# Side-chain replacements in a minibinder against an HTH LysR-type protein

The site on this HTH lysR-type domain-containing protein poses a problem of mixed chemistry. Nonpolar side chains and prolines lie among glutamates, arginines and exposed backbone groups, so a binder has to cover greasy surface while accommodating its polar neighbors. All structures and effects here come from a structure prediction model, and real binding may differ.

Target sequence: MYNHQLDTFIRAADAGSFSKAAEDLFISSTAVMKQINLLENALEVQLFHRTPRGLTLTDAGKSYYQDARFMIQYAKDAQVRAKNAMQGNESIIRIGTSLMTPSQFLLELWPQIHQVRPELKFEMVNFDNTPENAREILGNLGRNIDLVAGIFDETMLRLRSCTALELMRVPICCAVSIYHPLAQKRILSFEDLRGQRLMLMKRNWSKYVDALRDDLEANHPAVEIMDFAFYNLEVFNQCEHENALLMAVPQWEGVHPLLKILPVEWEHTIPFGLFHSPKPSPTVKKLIRTVVQVMKPEHQPKA

Starting minibinder: MYEREAKRIFEELARKSKGGKYTIEELAKLSFIQFMALINLVFGGTVSPPEYRRIINRAYRYYKRARED

Predicted complex (target, then binder):
């Protein structure tokens, strides 16, 4: 359990208004203001600038907002752990899924995991694919979500304070609108890319994406590179609306109904794997070891 | 060029499978995950990193094409 004043604080900060927070919480604006005043008094800081146009966070408010979100989530996770301890009978793995981190890989692997460890169960946990949520979830694996499957490199893991089990390398492909002339092709060549705009993650996100960028800049200057900062549905919409190409991987097939993913005649790949806590629980450790076992040559489908 | 190389990679997968277990048509019916796991089984750790990247891309291109046929 945690102080409900934290919920009120987060809601007021997100809404930018005591009145909007009050509507969301089904209490009076006076009650919201009283809870915030009590919280500010207990902390001996001012959390908000209060203006005629609404609320903004002070520097102390910005600092406390991060910690308040952490405390709320930690209390919720502790309650779940207490309930699981009371019920006691099965090991449950919480698999995070979002637009860019679909769970299909783990679902396909699960029959083999089940054969080795029939006591393991999983739950799917959806999250919104935003920079803030991805950072919070990947930096806090083991709290509400235990595993996420996705593409990665060392820089991304370091920035998120998580670990990854690399499972395989996957080809780098392009997403293209189904209405784009190139959608008629089964495979894109570098000649097909001439004069096209290719959307890539900005530098220093992934050395594998940077290697693709370096190859294009050195060897294929007729390809226009367009930077973006984060994979989300908006980036996929932009690719479709502008008839651009977007770097993608085969696992993202079907993410956007008007895009298809096409292989390219290049030799670029990116690691794909499971993100987990650097200090995984005994249950998560057991799953990781089991995944390693089923992915070893002697446990994979025979060639 | 790419098609011939991709076909050779598929033939090597078929030959190096235990007892020649997969035909080219059966390889095309594997899920993406099963196919990529098979690539890793046969070629992972046995070829140079540049050659492995080439194998992944060329095999995937043929795989995707074969599934669409």
């Amino acid at each position: 359990m945690y102080n409900h004043q934290l919920d009120t604080f987060i809601r007021a900060a997100d809404a930018g208004s005591f009145s909007k927070a009050a509507e969301d919480l089904f209490i009076s604006s006076t009650a919201v203001m009283k809870q915030i005043n009590l919280l500010e008094n207990a902390l001996e800081v001012q959390l908000f600038h209060r203006t005629p146009r609404g609320l903004t966070l002070t520097d102390a408010g910005k600092s406390y907002y991060q910690d308040a979100r952490f405390m709320i989530q930690y209390a919720k996770d502790a309650q779940v752990r207490a309930k699981n301890a009371m019920q006691g009978n099965e090991s449950i793995i919480r698999i995070g899924t979002s637009l860019m981190t679909p769970s299909q890989f783990l679902l396909e692997l699960w029959p083999q995991i089940h054969q080795v460890r029939p006591e393991l169960k999983f739950e799917m946990v959806n999250f919104d694919n935003t920079p803030e949520n991805a950072r919070e979830i990947l930096g806090n694996l083991g709290r509400n979500i235990d595993l996420v499957a996705g593409i990665f490199d060392e820089t991304m893991l370091r920035l998120r304070s998580c670990t990854a089990l690399e499972l395989m390398r996957v080809p780098i492909c392009c997403a293209v609108s189904i209405y784009h002339p190139l959608a008629q092709k089964r495979i894109l060549s570098f000649e097909d890319l001439r004069g096209q705009r290719l959307m890539l993650m900005k530098r220093n996100w992934s050395k594998y994406v940077d290697a693709l960028r370096d190859d294009l800049e050195a060897n294929h200057p007729a390809v226009e590179i367009m930077d973006f900062a984060f994979y989300n549905l908006e980036v996929f919409n932009q690719c479709e609306h502008e008839n651009a190409l977007l770097m993608a991987v085969p696992q993202w097939e079907g993410v956007h109904p008007l895009l298809k993913i096409l292989p390219v005649e290049w030799e670029h790949t990116i690691p794909f794997g499971l993100f987990h806590s650097p200090k995984p629980s005994p249950t998560v450790k057991k799953l990781i070891r089991t995944v390693v076992q089923v992915m070893k040559p002697e446990h994979q489908p025979k060639a | 060029m790419y098609e011939r190389e991709a076909k050779r990679i598929f033939e090597e997968l078929a030959r190096k499978s235990k007892g020649g277990k997969y035909t080219i048509e059966e390889l095309a019916k594997l899920s993406f995950i099963q196919f990529m796991a098979l690539i890793n089984l046969v070629f992972g750790g046995t070829v140079s990193p540049p050659e492995y990247r080439r194998i992944i891309n060329r095999a995937y291109r043929y795989y995707k094409r074969a599934r669409e046929d």

The binder has 69 residues and engages mainly through helices 3 and 4. Every residue numbered above 100 belongs to the target.

## R53→W/R61→E

Think of R53→W/R61→E as a large predicted downgrade from the starting design. Binder R53, in helix 4, rests on target T269, while R61 forms a salt bridge with E267 and hydrogen bonds to the V264 and W266 backbone. The mutant has no reliable pose. A glutamate near E265 and E267 may be repelled, but the bulky tryptophan could also be responsible.

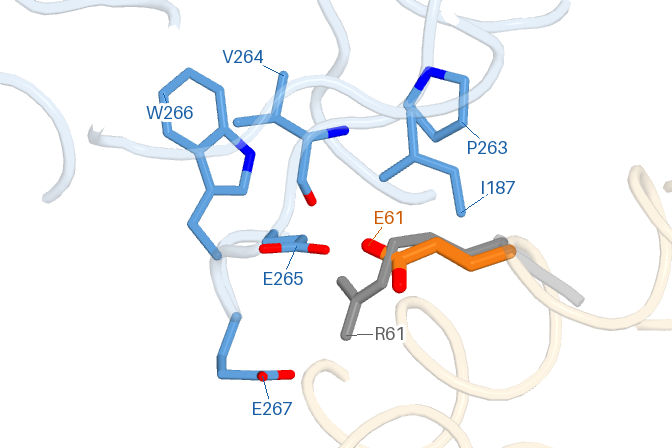
R61→E overlaid on the earlier pose near I187, P263 and E267, with the old side chain gray, the new one orange and target residues blue. Only one of the repeated predictions is pictured each time, with dashes for its possible hydrogen bonds; some don't hold up in repeat predictions, and the text doesn't count them.

## Q34→R

Predicted effect on affinity, Q34→R: beneficial. The glutamine in helix 3 has no lasting contact. Arginine hydrogen bonds to target Q112 and the V294 backbone and lies against Q300 and P301, while its own backbone bonds to Q300. Its length and hydrogen-bond donors probably bring these groups within reach. This becomes the best design so far.

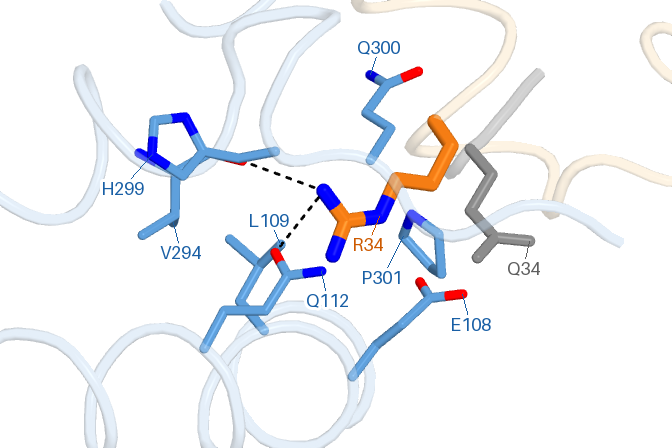
Q34→R with target Q112, V294, Q300 and P301.

## M36→Q/D69→I

In the model, M36→Q/D69→I appears to compromise binding severely. Binder M36, in helix 3, contacts target M168, and the terminal D69 pairs with R186. No dependable pose remains. Either a polar amide against methionine or the lost salt bridge could account for this.

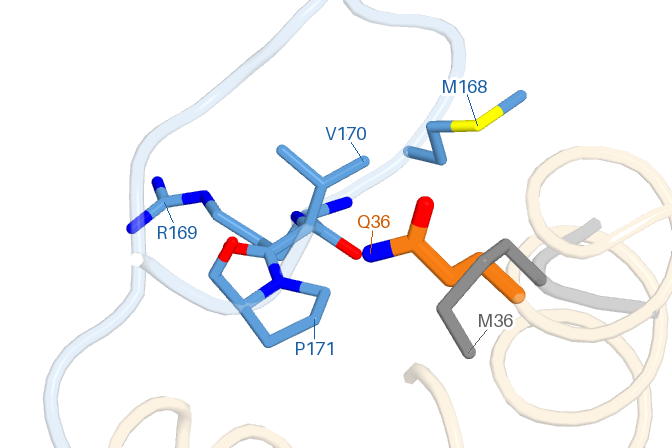
M36→Q overlaid on the earlier pose beside target M168, V170 and P171.

## I33→Y/Y52→E

Think of I33→Y/Y52→E as an expected upgrade to binding. In helix 3, I33 touches target F105, whereas tyrosine also reaches Q104, Q251 and F272. In helix 4, position 52 gives up its contact with R169, and the glutamate finds no steady partner. An aromatic ring meeting phenylalanines is a plausible source of the gain, though neither replacement is tested alone. Both are carried forward.

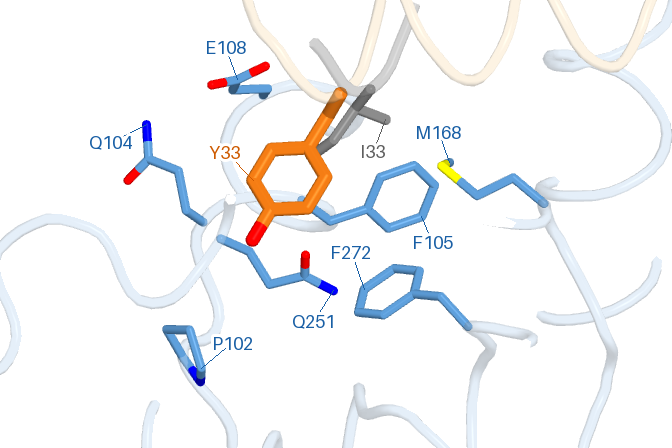
I33→Y among target Q104, F105, Q251 and F272.

## I56→K/R58→Y

Computed effect on affinity, I56→K/R58→Y: strongly detrimental. Binder I56, in helix 4, covers target R169, V170, P171 and T269, and R58 pairs with E267. The model cannot place the mutant with confidence. Lysine would bring positive charge onto a largely nonpolar patch beside an arginine, a likely penalty, although the tyrosine may contribute.

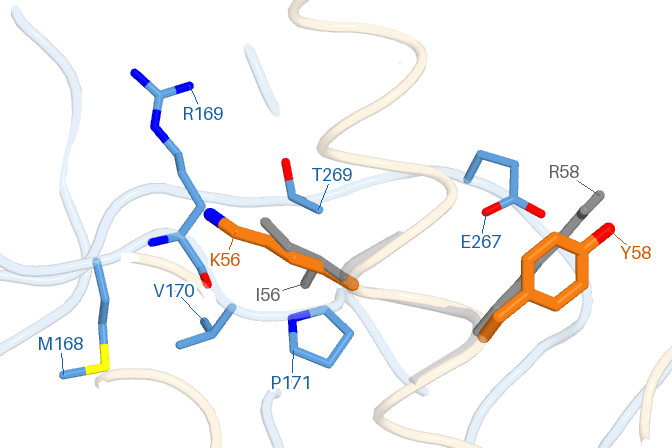
I56→K/R58→Y overlaid on the earlier pose near target R169, V170, P171, E267 and T269.

## K21→R

By prediction, K21→R appears to be neutral. The loop lysine has no regular partner, while arginine hydrogen bonds to the backbone of target P297 and Q300. Bonds to a loop near the target's chain end may gain little over bonds to water. Lysine stays.

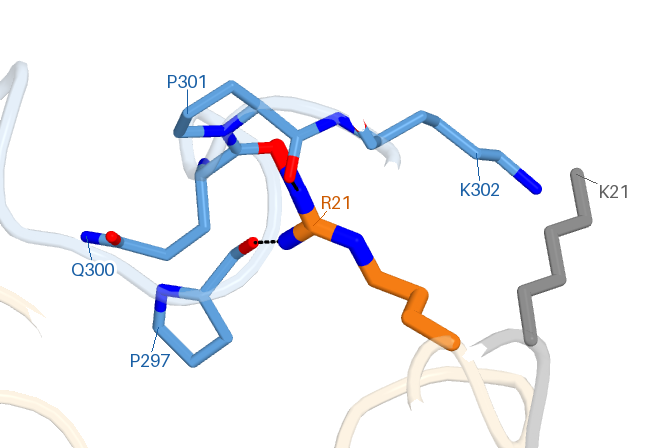
K21→R beside target P297 and Q300.

## R58→A

Think of R58→A as a neutral replacement for predicted binding. Alanine removes the helix 4 salt bridge to target E267 and contacts nothing in its place, so that bridge seems dispensable. This points toward lysine as the trouble in I56→K/R58→Y, without clearing the much larger tyrosine. The best design so far keeps R58.

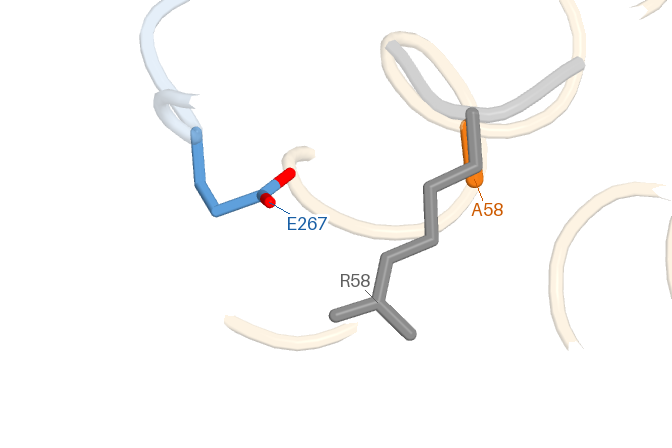
R58→A next to target E267.

## M36→A

Expected effect on affinity, M36→A: strongly detrimental. In the best design so far, binder M36 sits against target V170. Alanine only grazes M168 and V170, probably leaving a gap over this nonpolar strand. Contacts gained elsewhere, from binder F32 to P171 and from K64 to E253, do not compensate.

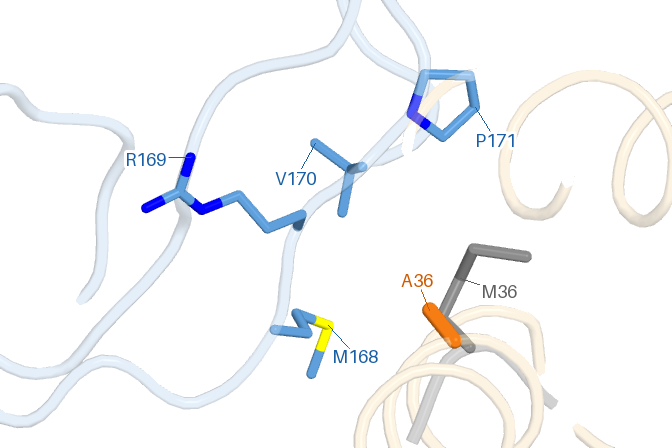
M36→A facing target M168 and V170.

## M36→Q/R54→K

According to the model, M36→Q/R54→K appears to weaken binding sharply. Binder M36 lies on target V170 and R54, in helix 4, on E267, but the mutant yields no trustworthy pose. Lysine preserves the charge at 54, whereas glutamine makes 36 polar. Together with the other mutants at 36, this suggests a need for both bulk and hydrophobicity, though glutamine is never isolated.

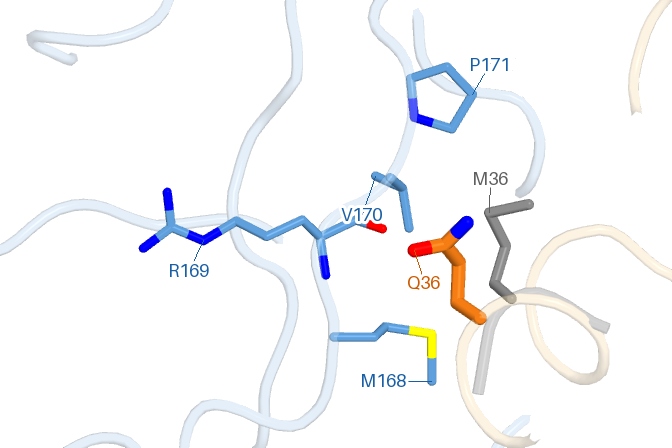
M36→Q overlaid on the earlier pose along the target stretch from M168 to P171.

## Y33→P

Think of Y33→P as a major downgrade to modelled binding. The tyrosine spans target Q104, F105, Q251 and F272, and with proline there is no convincing pose. Proline lacks the reach of either tyrosine or the original isoleucine, and it may also alter the backbone at the start of helix 3.

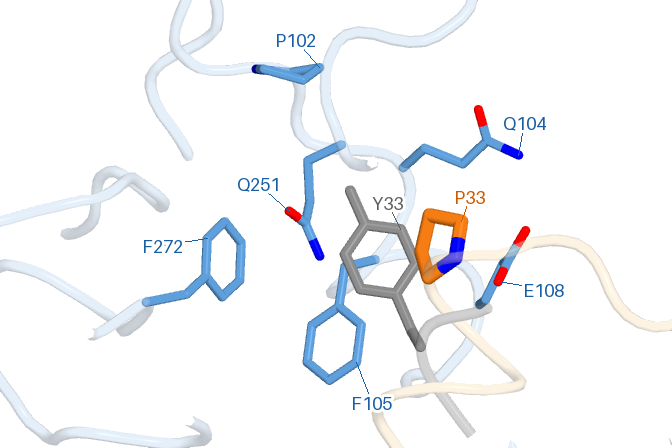
Y33→P near target Q104, F105, Q251 and F272.

## R61→Y

Predicted effect on affinity, R61→Y: beneficial. Tyrosine gives up the arginine's salt bridge to target E267 and its bonds to the V264 and W266 backbone. It keeps I187 and P263 and adds packing against R186. Nearby, binder Y2 gains I187 and R53 bonds to the E267 backbone.

A broad ring seems to suit this partly nonpolar surface. Since positive charge is evidently optional at 61, its loss alone is unlikely to explain R53→W/R61→E. The tyrosine joins the best design so far.

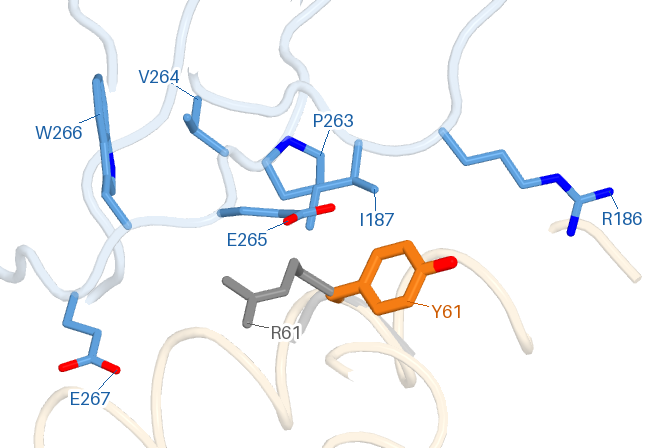
R61→Y with target R186, I187, P263 and E267.

## N57→M

In the prediction, N57→M appears to compromise binding heavily. The helix 4 asparagine touches target P171 and hydrogen bonds to the H268 backbone. With methionine, the model finds no assured pose. The longer side chain cannot replace that bond and may crowd the loop or leave a buried backbone group unpaired.

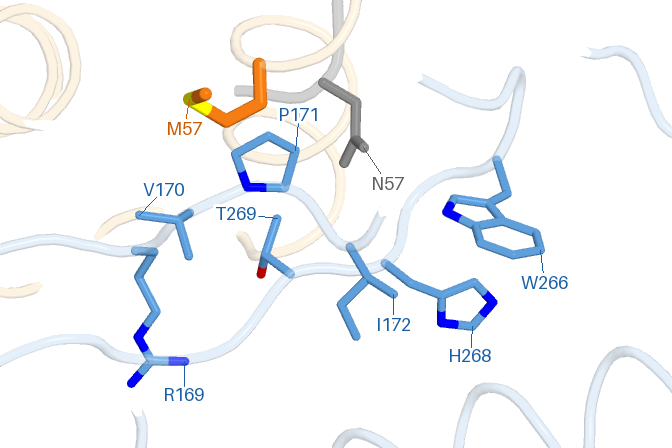
N57→M overlaid on the earlier pose near target P171 and H268.

## L41→A

Think of L41→A as neutral for computed binding. The helix 3 leucine touches target K296, P297 and Q300, while alanine retains only P297. Unlike the packing at 36, these loop contacts seem peripheral. Leucine remains in place.

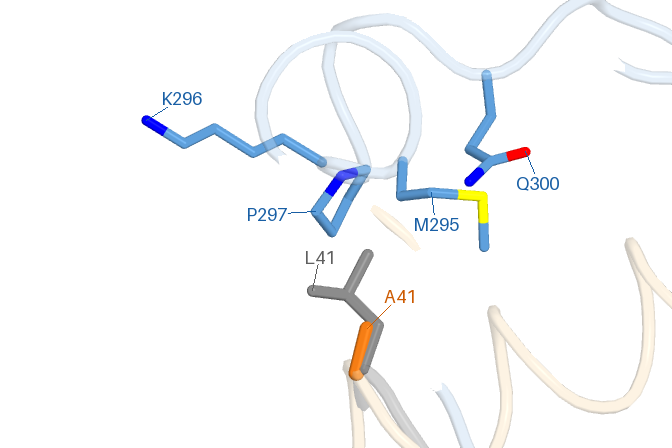
L41→A beside target K296, P297 and Q300.

## I56→V

Effect on affinity, I56→V: none expected. Valine meets the same target residues as isoleucine, namely R169, V170, P171 and T269, with some reshuffling of contacts elsewhere. A slightly smaller branched, nonpolar side chain apparently suffices. Isoleucine is retained.

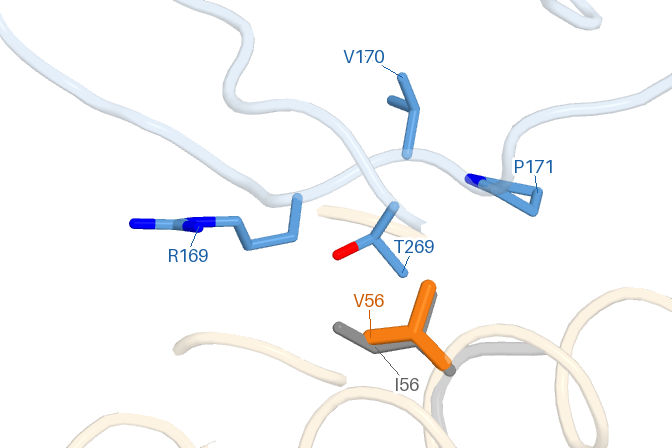
I56→V against target R169, V170, P171 and T269.

## The resulting design

The best design overall carries I33→Y/Q34→R/Y52→E/R61→Y. It is predicted to bind far better than the start, and its interface is modelled with confidence.

Final minibinder: MYEREAKRIFEELARKSKGGKYTIEELAKLSFYRFMALINLVFGGTVSPPEERRIINRAYYYYKRARED

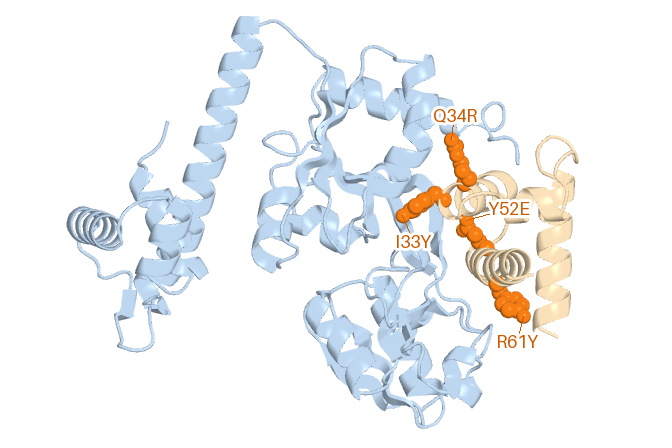
The final complex, with the target pale blue, the binder pale orange and side chains that differ from the start as orange spheres.

## What the predictions favor

The predictions favor nonpolar coverage of the target strand from M168 to P171, with a long hydrophobic side chain at binder position 36 and isoleucine or valine at 56. Binder F32 and Y60 also pack in this region, though neither is varied.

Around that core, they favor tyrosine at 61 against I187 and P263, and probably tyrosine at 33 against F105 and F272. The preferred polar residues are arginine at 34, reaching Q112, and asparagine at 57, bonding to the H268 backbone. The salt bridge from 58, the bulk at 41 and added hydrogen bonds from 21 matter little in the model.

The clearest things to avoid are alanine at 36, proline at 33 and methionine at 57. Glutamine at 36, lysine at 56 and glutamate at 61 are also suspect, though each appears only alongside another replacement.